# Shaping a nanobody against the sulfur carrier protein CysO

The nanobody covers a patch of strands and loops on CysO from Methanomicrobiales, where aromatic and aliphatic side chains lie beside asparagines and basic residues. All complexes here are computed models, so the binding outcomes are predictions rather than measurements.

Target sequence: MKITVKAFATFREVMDMQLELEFPKGTTVRTLLSDLTARYEGLYDLMFSAPDTLRDFVNILKNGRNIHFITGLDTSLDEGDLIALFPPAAGG

Starting nanobody: QLQLVESGGGLVQAGGSMRLSCAASGSISSDLMGWHRQAPGKQRELVAAIYYGDTLYDDSVKGRFTISRDNTKNTVYLQMNSLKVEDTAVYYCARMGGPTGEWDYWGQGTQVTVSS

Co-folded model of the target and the binder:
């Protein structure tokens, strides 16, 4: 199962901006993020406020749809999915 | 409250070009902004998004549509080139807001009709 990951804004400072990855059928966003945070130092702290808890205003879109309105981190990945990663806005 | 007003839609021949504008009543410079469309009988779908200087496109419009933003005018644009009949839809401008990422502010939409 082949997917594309695209990182936006400040995420590009700690990870590659576009990746083509392969995962088994039944892989979830949780597994994808575990793989990414293991590959890229510093990404975990930018993305998560606690285990299994994304920071507020971290947005992960599956084909344009925020996973929060699907099943969150348990959202399944499908062949050809585009997963876009958006960090919180700078400052406040 | 933030208000979004789309303009620039209309009738255009296939192969033609059109630019949509989305005027915001306040600053959108740090917001994830998106153009969505809804064709007759279909669900609303994201067409393009912009976050700071970064853009995202649906595969069906990649290479033909360009999203851009003018922060001095609080305006988001969608330049649509090489238009096809299947691009016929109501186009909506939206902002993603809130800590959980909801498209929470929407314009009223502008109709784009592409004739063969």
């Amino acid at each position: 199962m082949k997917i594309t990951v695209k990182a936006f804004a400040t995420f590009r400072e700690v990870m590659d901006m576009q990746l083509e990855l392969e995962f088994p059928k039944g892989t979830t966003v949780r597994t994808l993020l575990s793989d990414l945070t293991a590959r890229y130092e510093g990404l975990y702290d930018l993305m998560f406020s606690a285990p299994d808890t994304l920071r507020d205003f971290v947005n992960i879109l599956k084909n344009g749809r925020n996973i929060h309105f699907i099943t969150g981190l348990d959202t399944s990945l499908d062949e050809g999915d585009l997963i876009a990663l958006f960090p919180p806005a700078a400052g406040g | 409250q933030l208000q979004l007003v789309e303009s620039g839609g209309g009738l255009v021949q296939a192969g033609g070009s059109m630019r949509l504008s989305c005027a915001a009543s306040g600053s959108i410079s740090s917001d994830l902004m998106g153009w969505h469309r809804q064709a007759p009988g279909k669900q609303r779908e994201l067409v393009a998004a912009i976050y700071y200087g970064d853009t995202l496109y649906d595969d069906s419009v990649k290479g033909r549509f360009t999203i851009s933003r003018d922060n001095t005018k609080n305006t988001v644009y969608l330049q649509m080139n090489s238009l096809k009949v299947e691009d016929t839809a109501v186009y909506y401008c939206a902002r993603m807001g809130g800590p959980t990422g909801e498209w929470d502010y929407w314009g009223q939409g502008t109709q784009v009709t592409v004739s063969s």

Numbering runs sequentially along each chain and follows no antibody scheme. Each mutant is made from, and compared with, the parent sequence, meaning the best nanobody so far. CysO residues are marked "target"; all others belong to the binder.

## Mutant 1

How do Tyr51 to Val, Thr55 to Ile and Thr100 to Gln affect binding?

Prediction: Unfavourably, so the parent sequence stays. Tyr51 ordinarily rests against target Ala9, Phe86 and Pro87, while the threonine backbones hydrogen-bond to target Lys6 and Asn66. The mutant has no reliable pose; losing the aromatic ring is one possible cause.

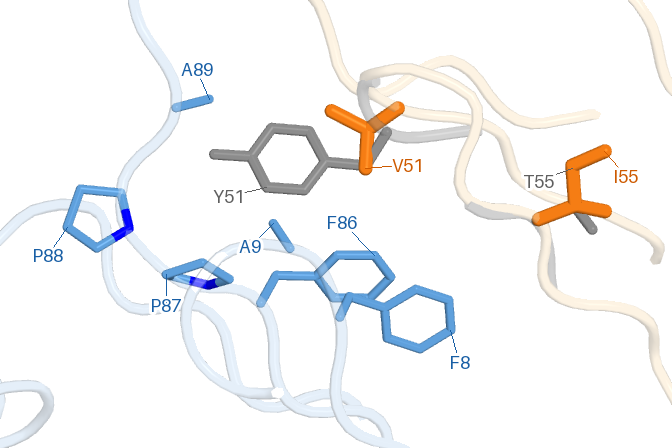
Tyr51 to Val and Thr55 to Ile near target Phe8, Phe86 and Pro87, with old side chains gray, new ones orange and target residues blue. Throughout, dashed lines are the polar contacts of just the one model drawn; only those that persist from model to model count as bonds in the text.

## Mutant 2

After Leu32 to Ile, Tyr51 to Phe and Thr100 to Leu, is binding more or less avid?

Prediction: More avid, and all three carry forward. Without the hydroxyl, Phe51 gives up hydrogen bonds to the target backbone but adds packing against target Phe8 and Ala89. Leu100 reaches target Phe69, and Ile32 still meets target Phe86. Broader nonpolar contact may explain the joint gain.

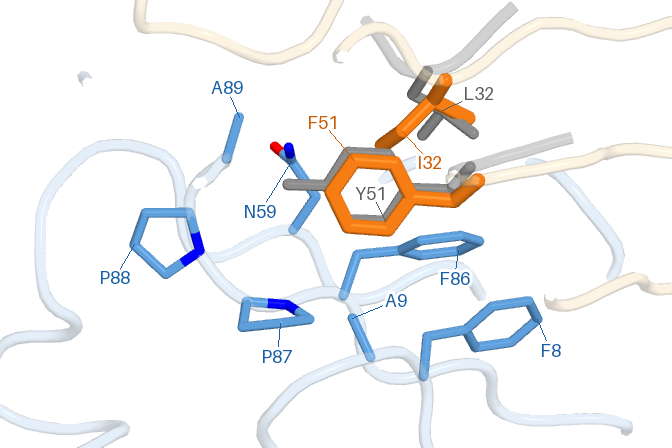
Tyr51 to Phe and Leu32 to Ile near target Phe8, Phe86 and Ala89.

## Mutant 3

Is binding lost with Ser30 to Asp?

Prediction: No, it improves, and Asp30 is kept. Either CDR1 side chain only grazes target Ala89. Nearby Ile32 gains contact with target Asn59, so the benefit may be indirect.

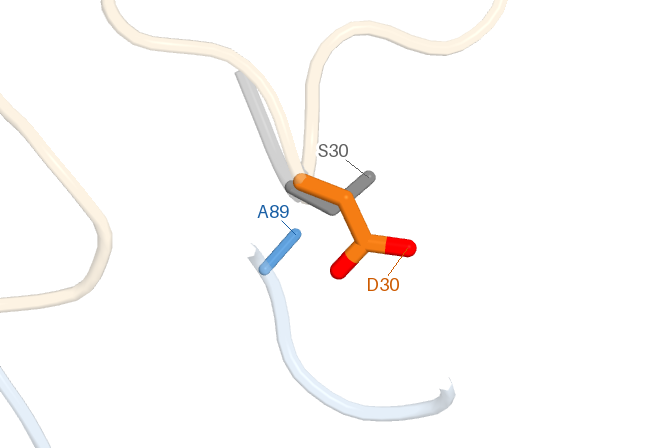
Ser30 to Asp beside target Ala89.

## Mutant 4

Do Asp31 to Ser, Met96 to Leu and Gly101 to Asn leave binding intact, or change it?

Prediction: They change it, much for the worse. In the parent sequence, Met96 lies against target Asn59 and Leu61, the Gly101 backbone bonds to target Asn66, and Asp31 has no lasting contact. No dependable pose emerges to explain the drop.

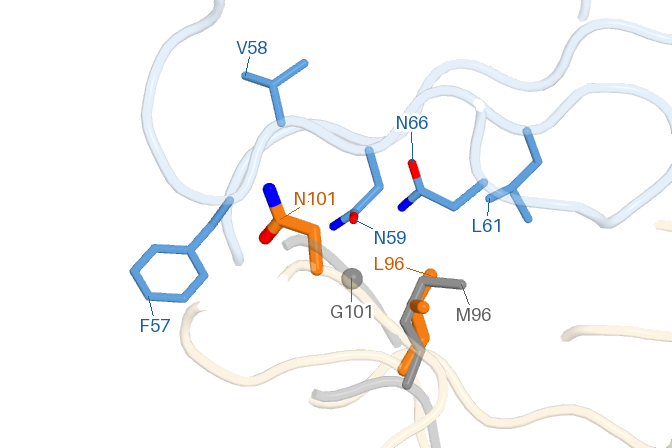
Gly101 to Asn and Met96 to Leu near target Asn59, Leu61 and Asn66.

## Mutant 5

Are Met96 to Leu, Gly101 to Asn and Trp103 to Glu likely to hurt the interaction?

Prediction: No, they should help, and these CDR3 substitutions are adopted. The binder shifts, with Leu96 against target Leu61 and its backbone bonded to target Asn66. Asn101, bringing a polar amide, hydrogen-bonds to target Asn59, bonds through its backbone to target His68, and packs against target His68 and Phe69. Position 103 makes only glancing contact before and after. Framework contacts grow, while Phe51 loses some packing and Thr55 its bond.

Mutant 4 shares Leu96 and Asn101, so their value appears to depend on gaining Glu103, keeping Asp31, or both.

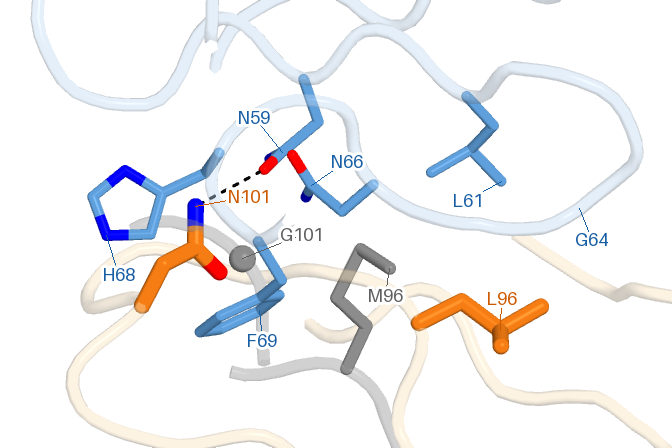
Gly101 to Asn and Met96 to Leu near target Asn59, Leu61, His68 and Phe69.

## Mutant 6

What is the effect of Leu96 to Met, Leu100 to Thr and Asn101 to Gly?

Prediction: Binding suffers greatly. Met96 still meets target Leu61 but lacks the bond to target Asn66, and position 100 remains peripheral. Gly101 loses the asparagine's bonds and packing, a plausible contributor to the decline.

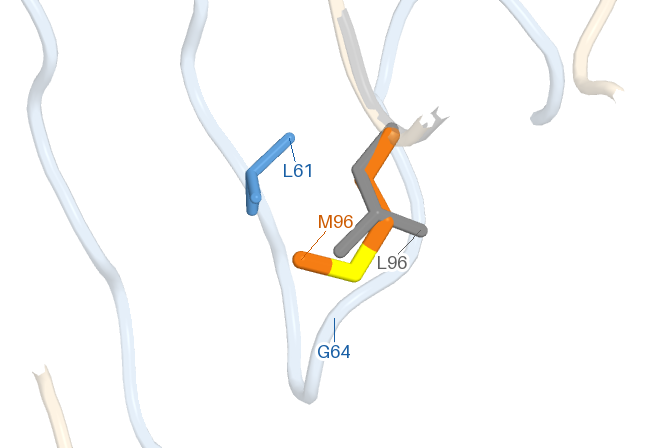
Leu96 to Met beside target Leu61 and Gly64.

## Mutant 7

With Thr55 to Met and Gly98 to His, does the nanobody bind more or less tightly?

Prediction: Less tightly, it seems. Position 55 still just brushes target Phe8. His98 keeps the backbone bond to target Asn59 and engages target His68, but Asn101 loses its bonds to both, apparently a poor exchange.

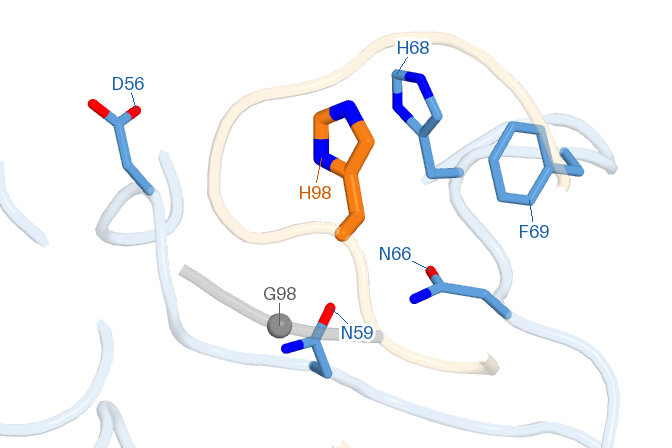
Gly98 to His near target Asn59 and His68, with the old binder laid onto the new pose.

## Mutant 8

Do Tyr52 to Arg, Gly98 to Ser and Pro99 to Gly cost any binding?

Prediction: Yes, it declines sharply. The packing of Tyr52 against target Ala89 and Pro99 against target Phe57 fades to light contact. Position 98 loses its bond to target Asn59, and Asn101 loses its hydrogen bonds too. No single cause can be isolated.

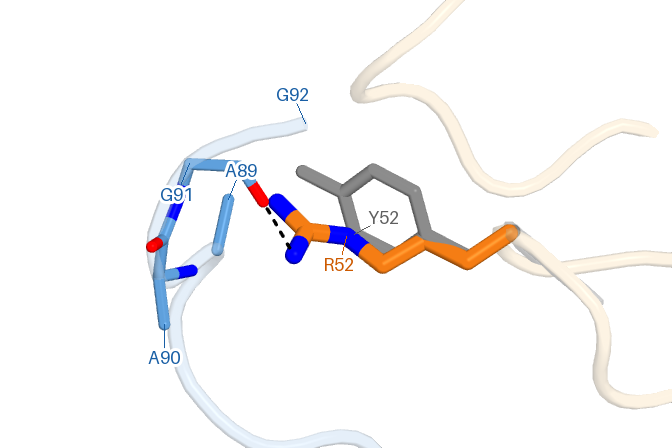
Tyr52 to Arg beside target Ala89 and Ala90.

## Mutant 9

Should Gly98 to Ser alone preserve binding, or alter it?

Prediction: Alter it, greatly for the worse. Ser98 retains the backbone bond to target Asn59, yet Asn101 no longer bonds to target Asn59 or His68. Glycine allows backbone shapes that other residues resist, and CDR3 may need that freedom to place Asn101.

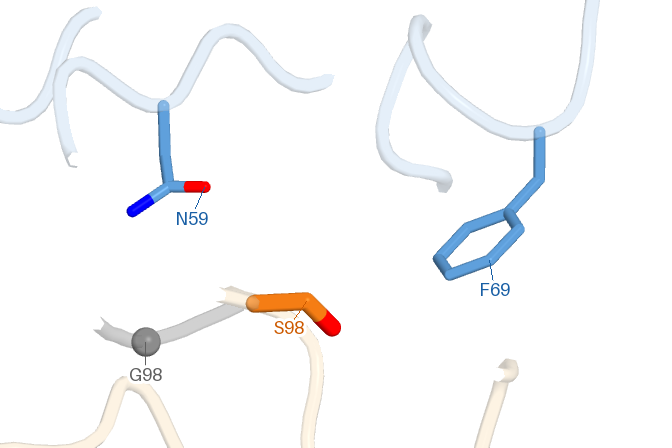
Gly98 to Ser near target Asn59 and Phe69.

## Mutant 10

Would Asp54 to Trp and Gly97 to Lys harm the interaction?

Prediction: Yes, severely, leaving no trustworthy pose. Asp54 in CDR2 lies against target Phe8, bonds to the backbone of target Ala9 and forms a salt bridge with target Arg12. Tryptophan cannot supply that charge, and lysine may crowd CDR3 near target Asn59 and Asn66.

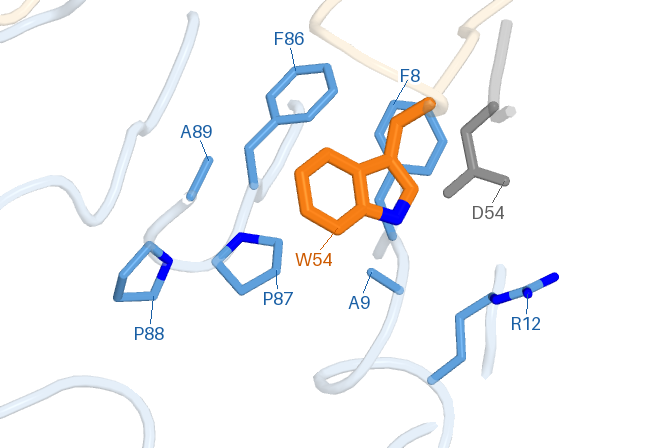
Asp54 to Trp near target Phe8, Ala9 and Arg12.

## Mutant 11

How does binding respond to Tyr52 to Asn and Gly97 to Ile?

Prediction: Very unfavourably. Asn52 loses the tyrosine's contact with target Ala89. Ile97 settles against target Asn59, but the binder shifts, Pro99 stops packing against target Phe57, and Asn101 loses its bond to target Asn59. The new packing seems too little to compensate.

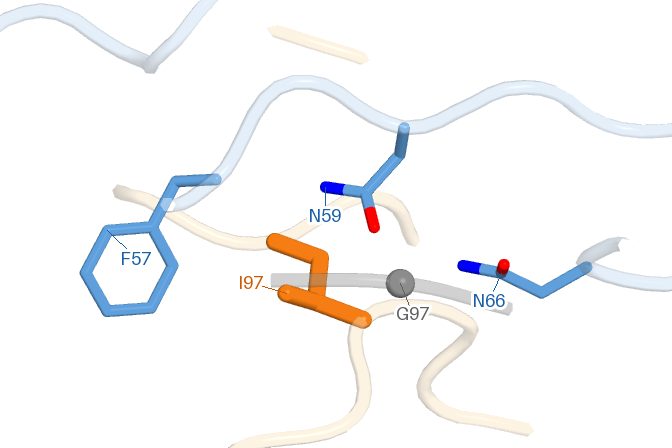
Gly97 to Ile near target Phe57, Asn59 and Asn66.

## Mutant 12

After Glu103 to Asp, is binding stronger or weaker?

Prediction: Weaker. Both acids only skim target Phe69, but with the shorter one Asn101 loses its bonds to target Asn59 and His68. The charge is unchanged, suggesting that side-chain length here influences loop shape.

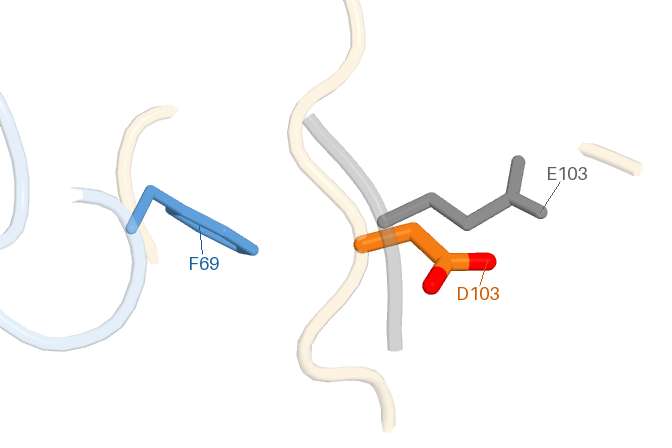
Glu103 to Asp beside target Phe69.

## Mutant 13

Is binding lost with Glu102 to His and Glu103 to Val?

Prediction: Yes, it falls steeply. Both glutamates lightly touch target Phe69, as does Val103. His102 now leans on target His68, while Asn101 loses that contact and its hydrogen bonds. Competition for target His68 or removal of the negative charges could be responsible.

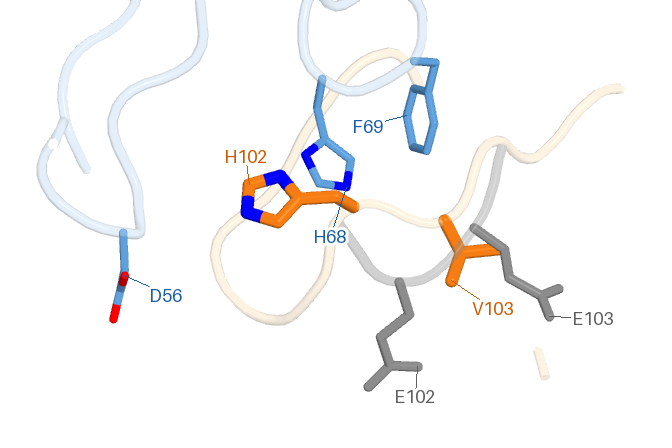
Glu102 to His and Glu103 to Val near target His68 and Phe69.

## Mutant 14

Will Asp30 to Met, Ile32 to Leu and Asn101 to Leu leave binding as it is, or change it?

Prediction: Change it, for the worse. Position 30 lets go of target Ala89, and Leu32 keeps target Phe86 while trading target Asn59 for Leu61. Leu101 still packs against target His68 and Phe69 but makes no hydrogen bonds to CysO, hinting that bulk alone is insufficient.

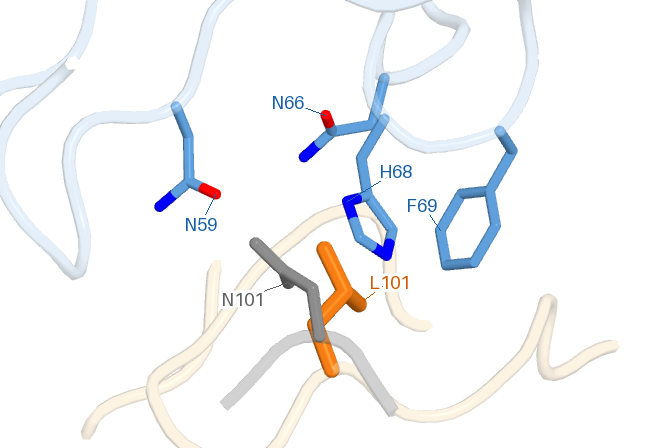
Asn101 to Leu near target Asn59, His68 and Phe69.

## Mutant 15

Is the interaction likely to suffer from Asp54 to Glu and Leu100 to Trp?

Prediction: Yes, it likely weakens. Glu54 preserves the aspartate's contacts, including the salt bridge to target Arg12, and Trp100 meets target Phe57 more fully than leucine does. The cost may lie at Asn101, whose hydrogen bonds disappear again.

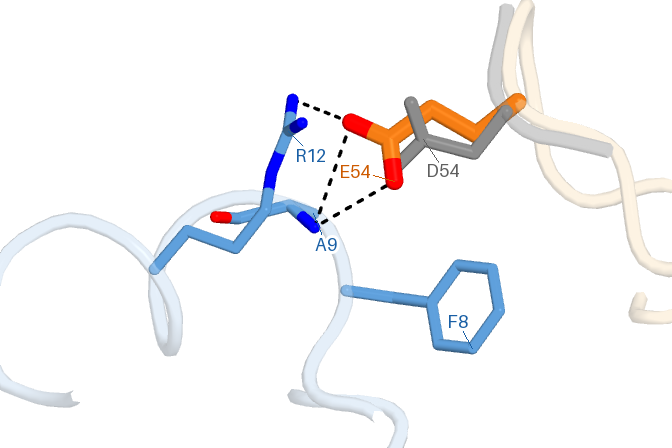
Asp54 to Glu near target Phe8, Ala9 and Arg12.

## Mutant 16

What do Ile32 to Arg, Asp54 to Tyr and Gly97 to Leu do to binding?

Prediction: They weaken it greatly, and the binder cannot be placed reliably. Possible causes include a charge where Ile32 meets target Phe86, no acid for target Arg12, and extra bulk in CDR3.

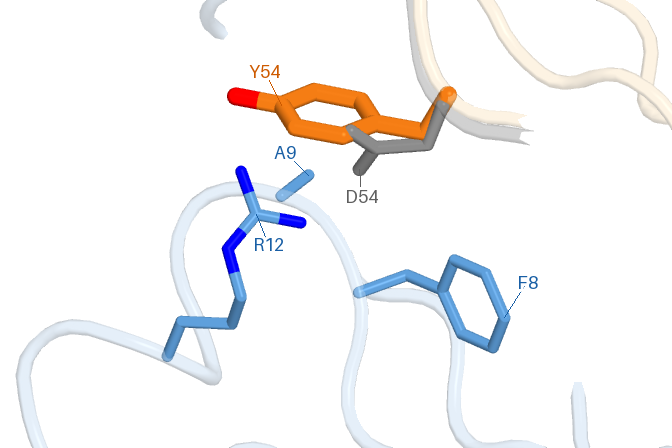
Asp54 to Tyr near target Phe8 and Arg12, with the mutant laid onto the earlier design's pose.

## Mutant 17

Following Phe51 to Leu, Gly98 to Met and Asn101 to Ser, is binding more or less avid?

Prediction: Far less avid. The ring against target Ala9, Phe86 and Pro87 is gone, along with the flexible glycine and the amide at target Asn59. With the pose uncertain, new contacts offer no explanation.

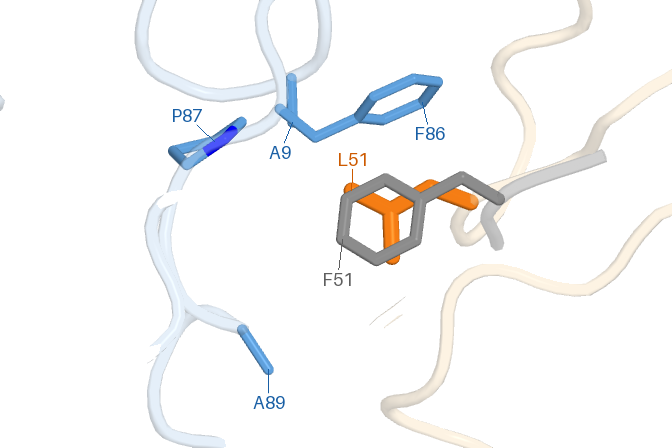
Phe51 to Leu near target Ala9, Phe86 and Pro87.

## Mutant 18

Does binding decline with Phe51 to Asp, Asp54 to Trp and Asn101 to Thr?

Prediction: Yes, drastically, and no convincing pose remains. Aspartate probably suits the nonpolar patch around target Phe86 poorly, Trp54 cannot form the salt bridge to target Arg12, and Thr101 may not reach target Asn59.

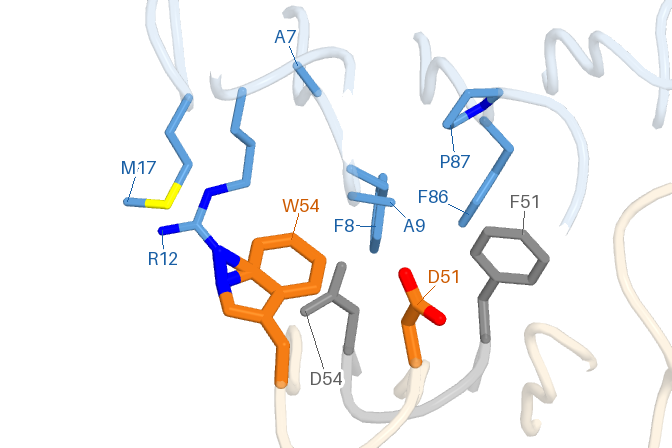
Asp54 to Trp and Phe51 to Asp near target Phe8, Arg12 and Phe86.

## Mutant 19

Should Leu100 to Lys and Glu102 to Asp leave binding intact, or change it?

Prediction: Change it, for the better, and both are kept. Before and after, position 100 only grazes target Phe57 and position 102 target Phe69, so these contacts do not explain the gain.

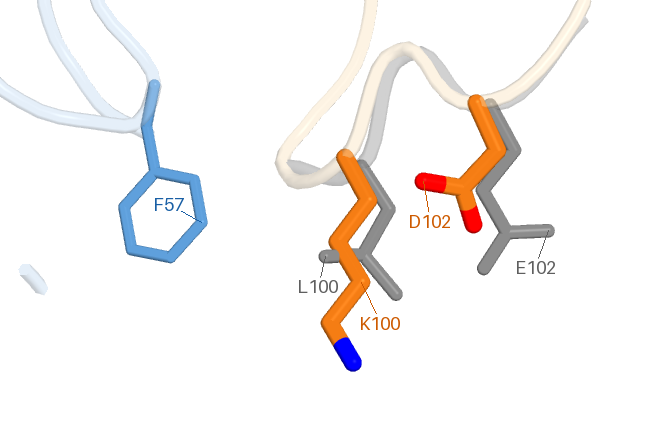
Leu100 to Lys and Glu102 to Asp, shown with target Phe57.

## Which design is best overall?

Mutant 19 is predicted to bind far better than the starting nanobody, with a confidently modelled interface. It accumulates the substitutions of mutants 2, 3, 5 and 19.

Final sequence: QLQLVESGGGLVQAGGSMRLSCAASGSISDDIMGWHRQAPGKQRELVAAIFYGDTLYDDSVKGRFTISRDNTKNTVYLQMNSLKVEDTAVYYCARLGGPKNDEDYWGQGTQVTVSS

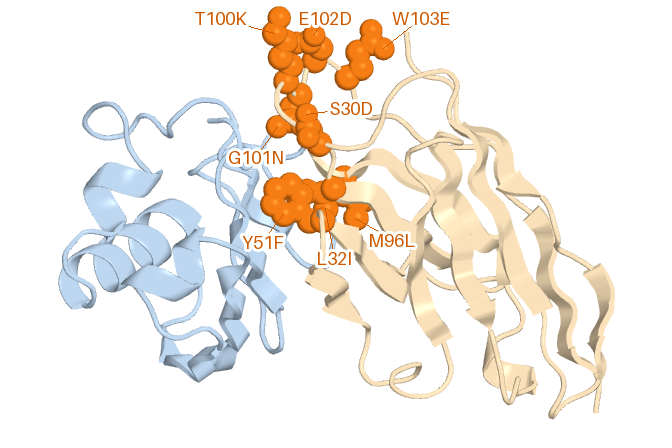
The whole final complex, with the target pale blue, the binder pale orange and side chains that differ from the start as orange spheres.

## What does CysO want from a binder?

The predictions favour nonpolar side chains over the target's strands: Ile32 and Phe51 on target Phe86, Leu56 on target Phe8 and Leu82, and Leu96 on target Leu61. The rings of Tyr52 and Pro99 cover target Ala89 and Phe57, while framework His36 and Leu46 meet target Gly64. Acids at 54 and 104 pair with target Arg12 and Arg65.

In CDR3, they favour Asn101 bonded to target Asn59 and His68, apparently supported by Gly98 and Glu103. Mutants that remove the ring at 51 or 52, drop the acid at 54, or enlarge Gly97 all fare worse in the models, though each carries other substitutions. Above all, the predictions argue against gaining local packing at the expense of Asn101's hydrogen bonds.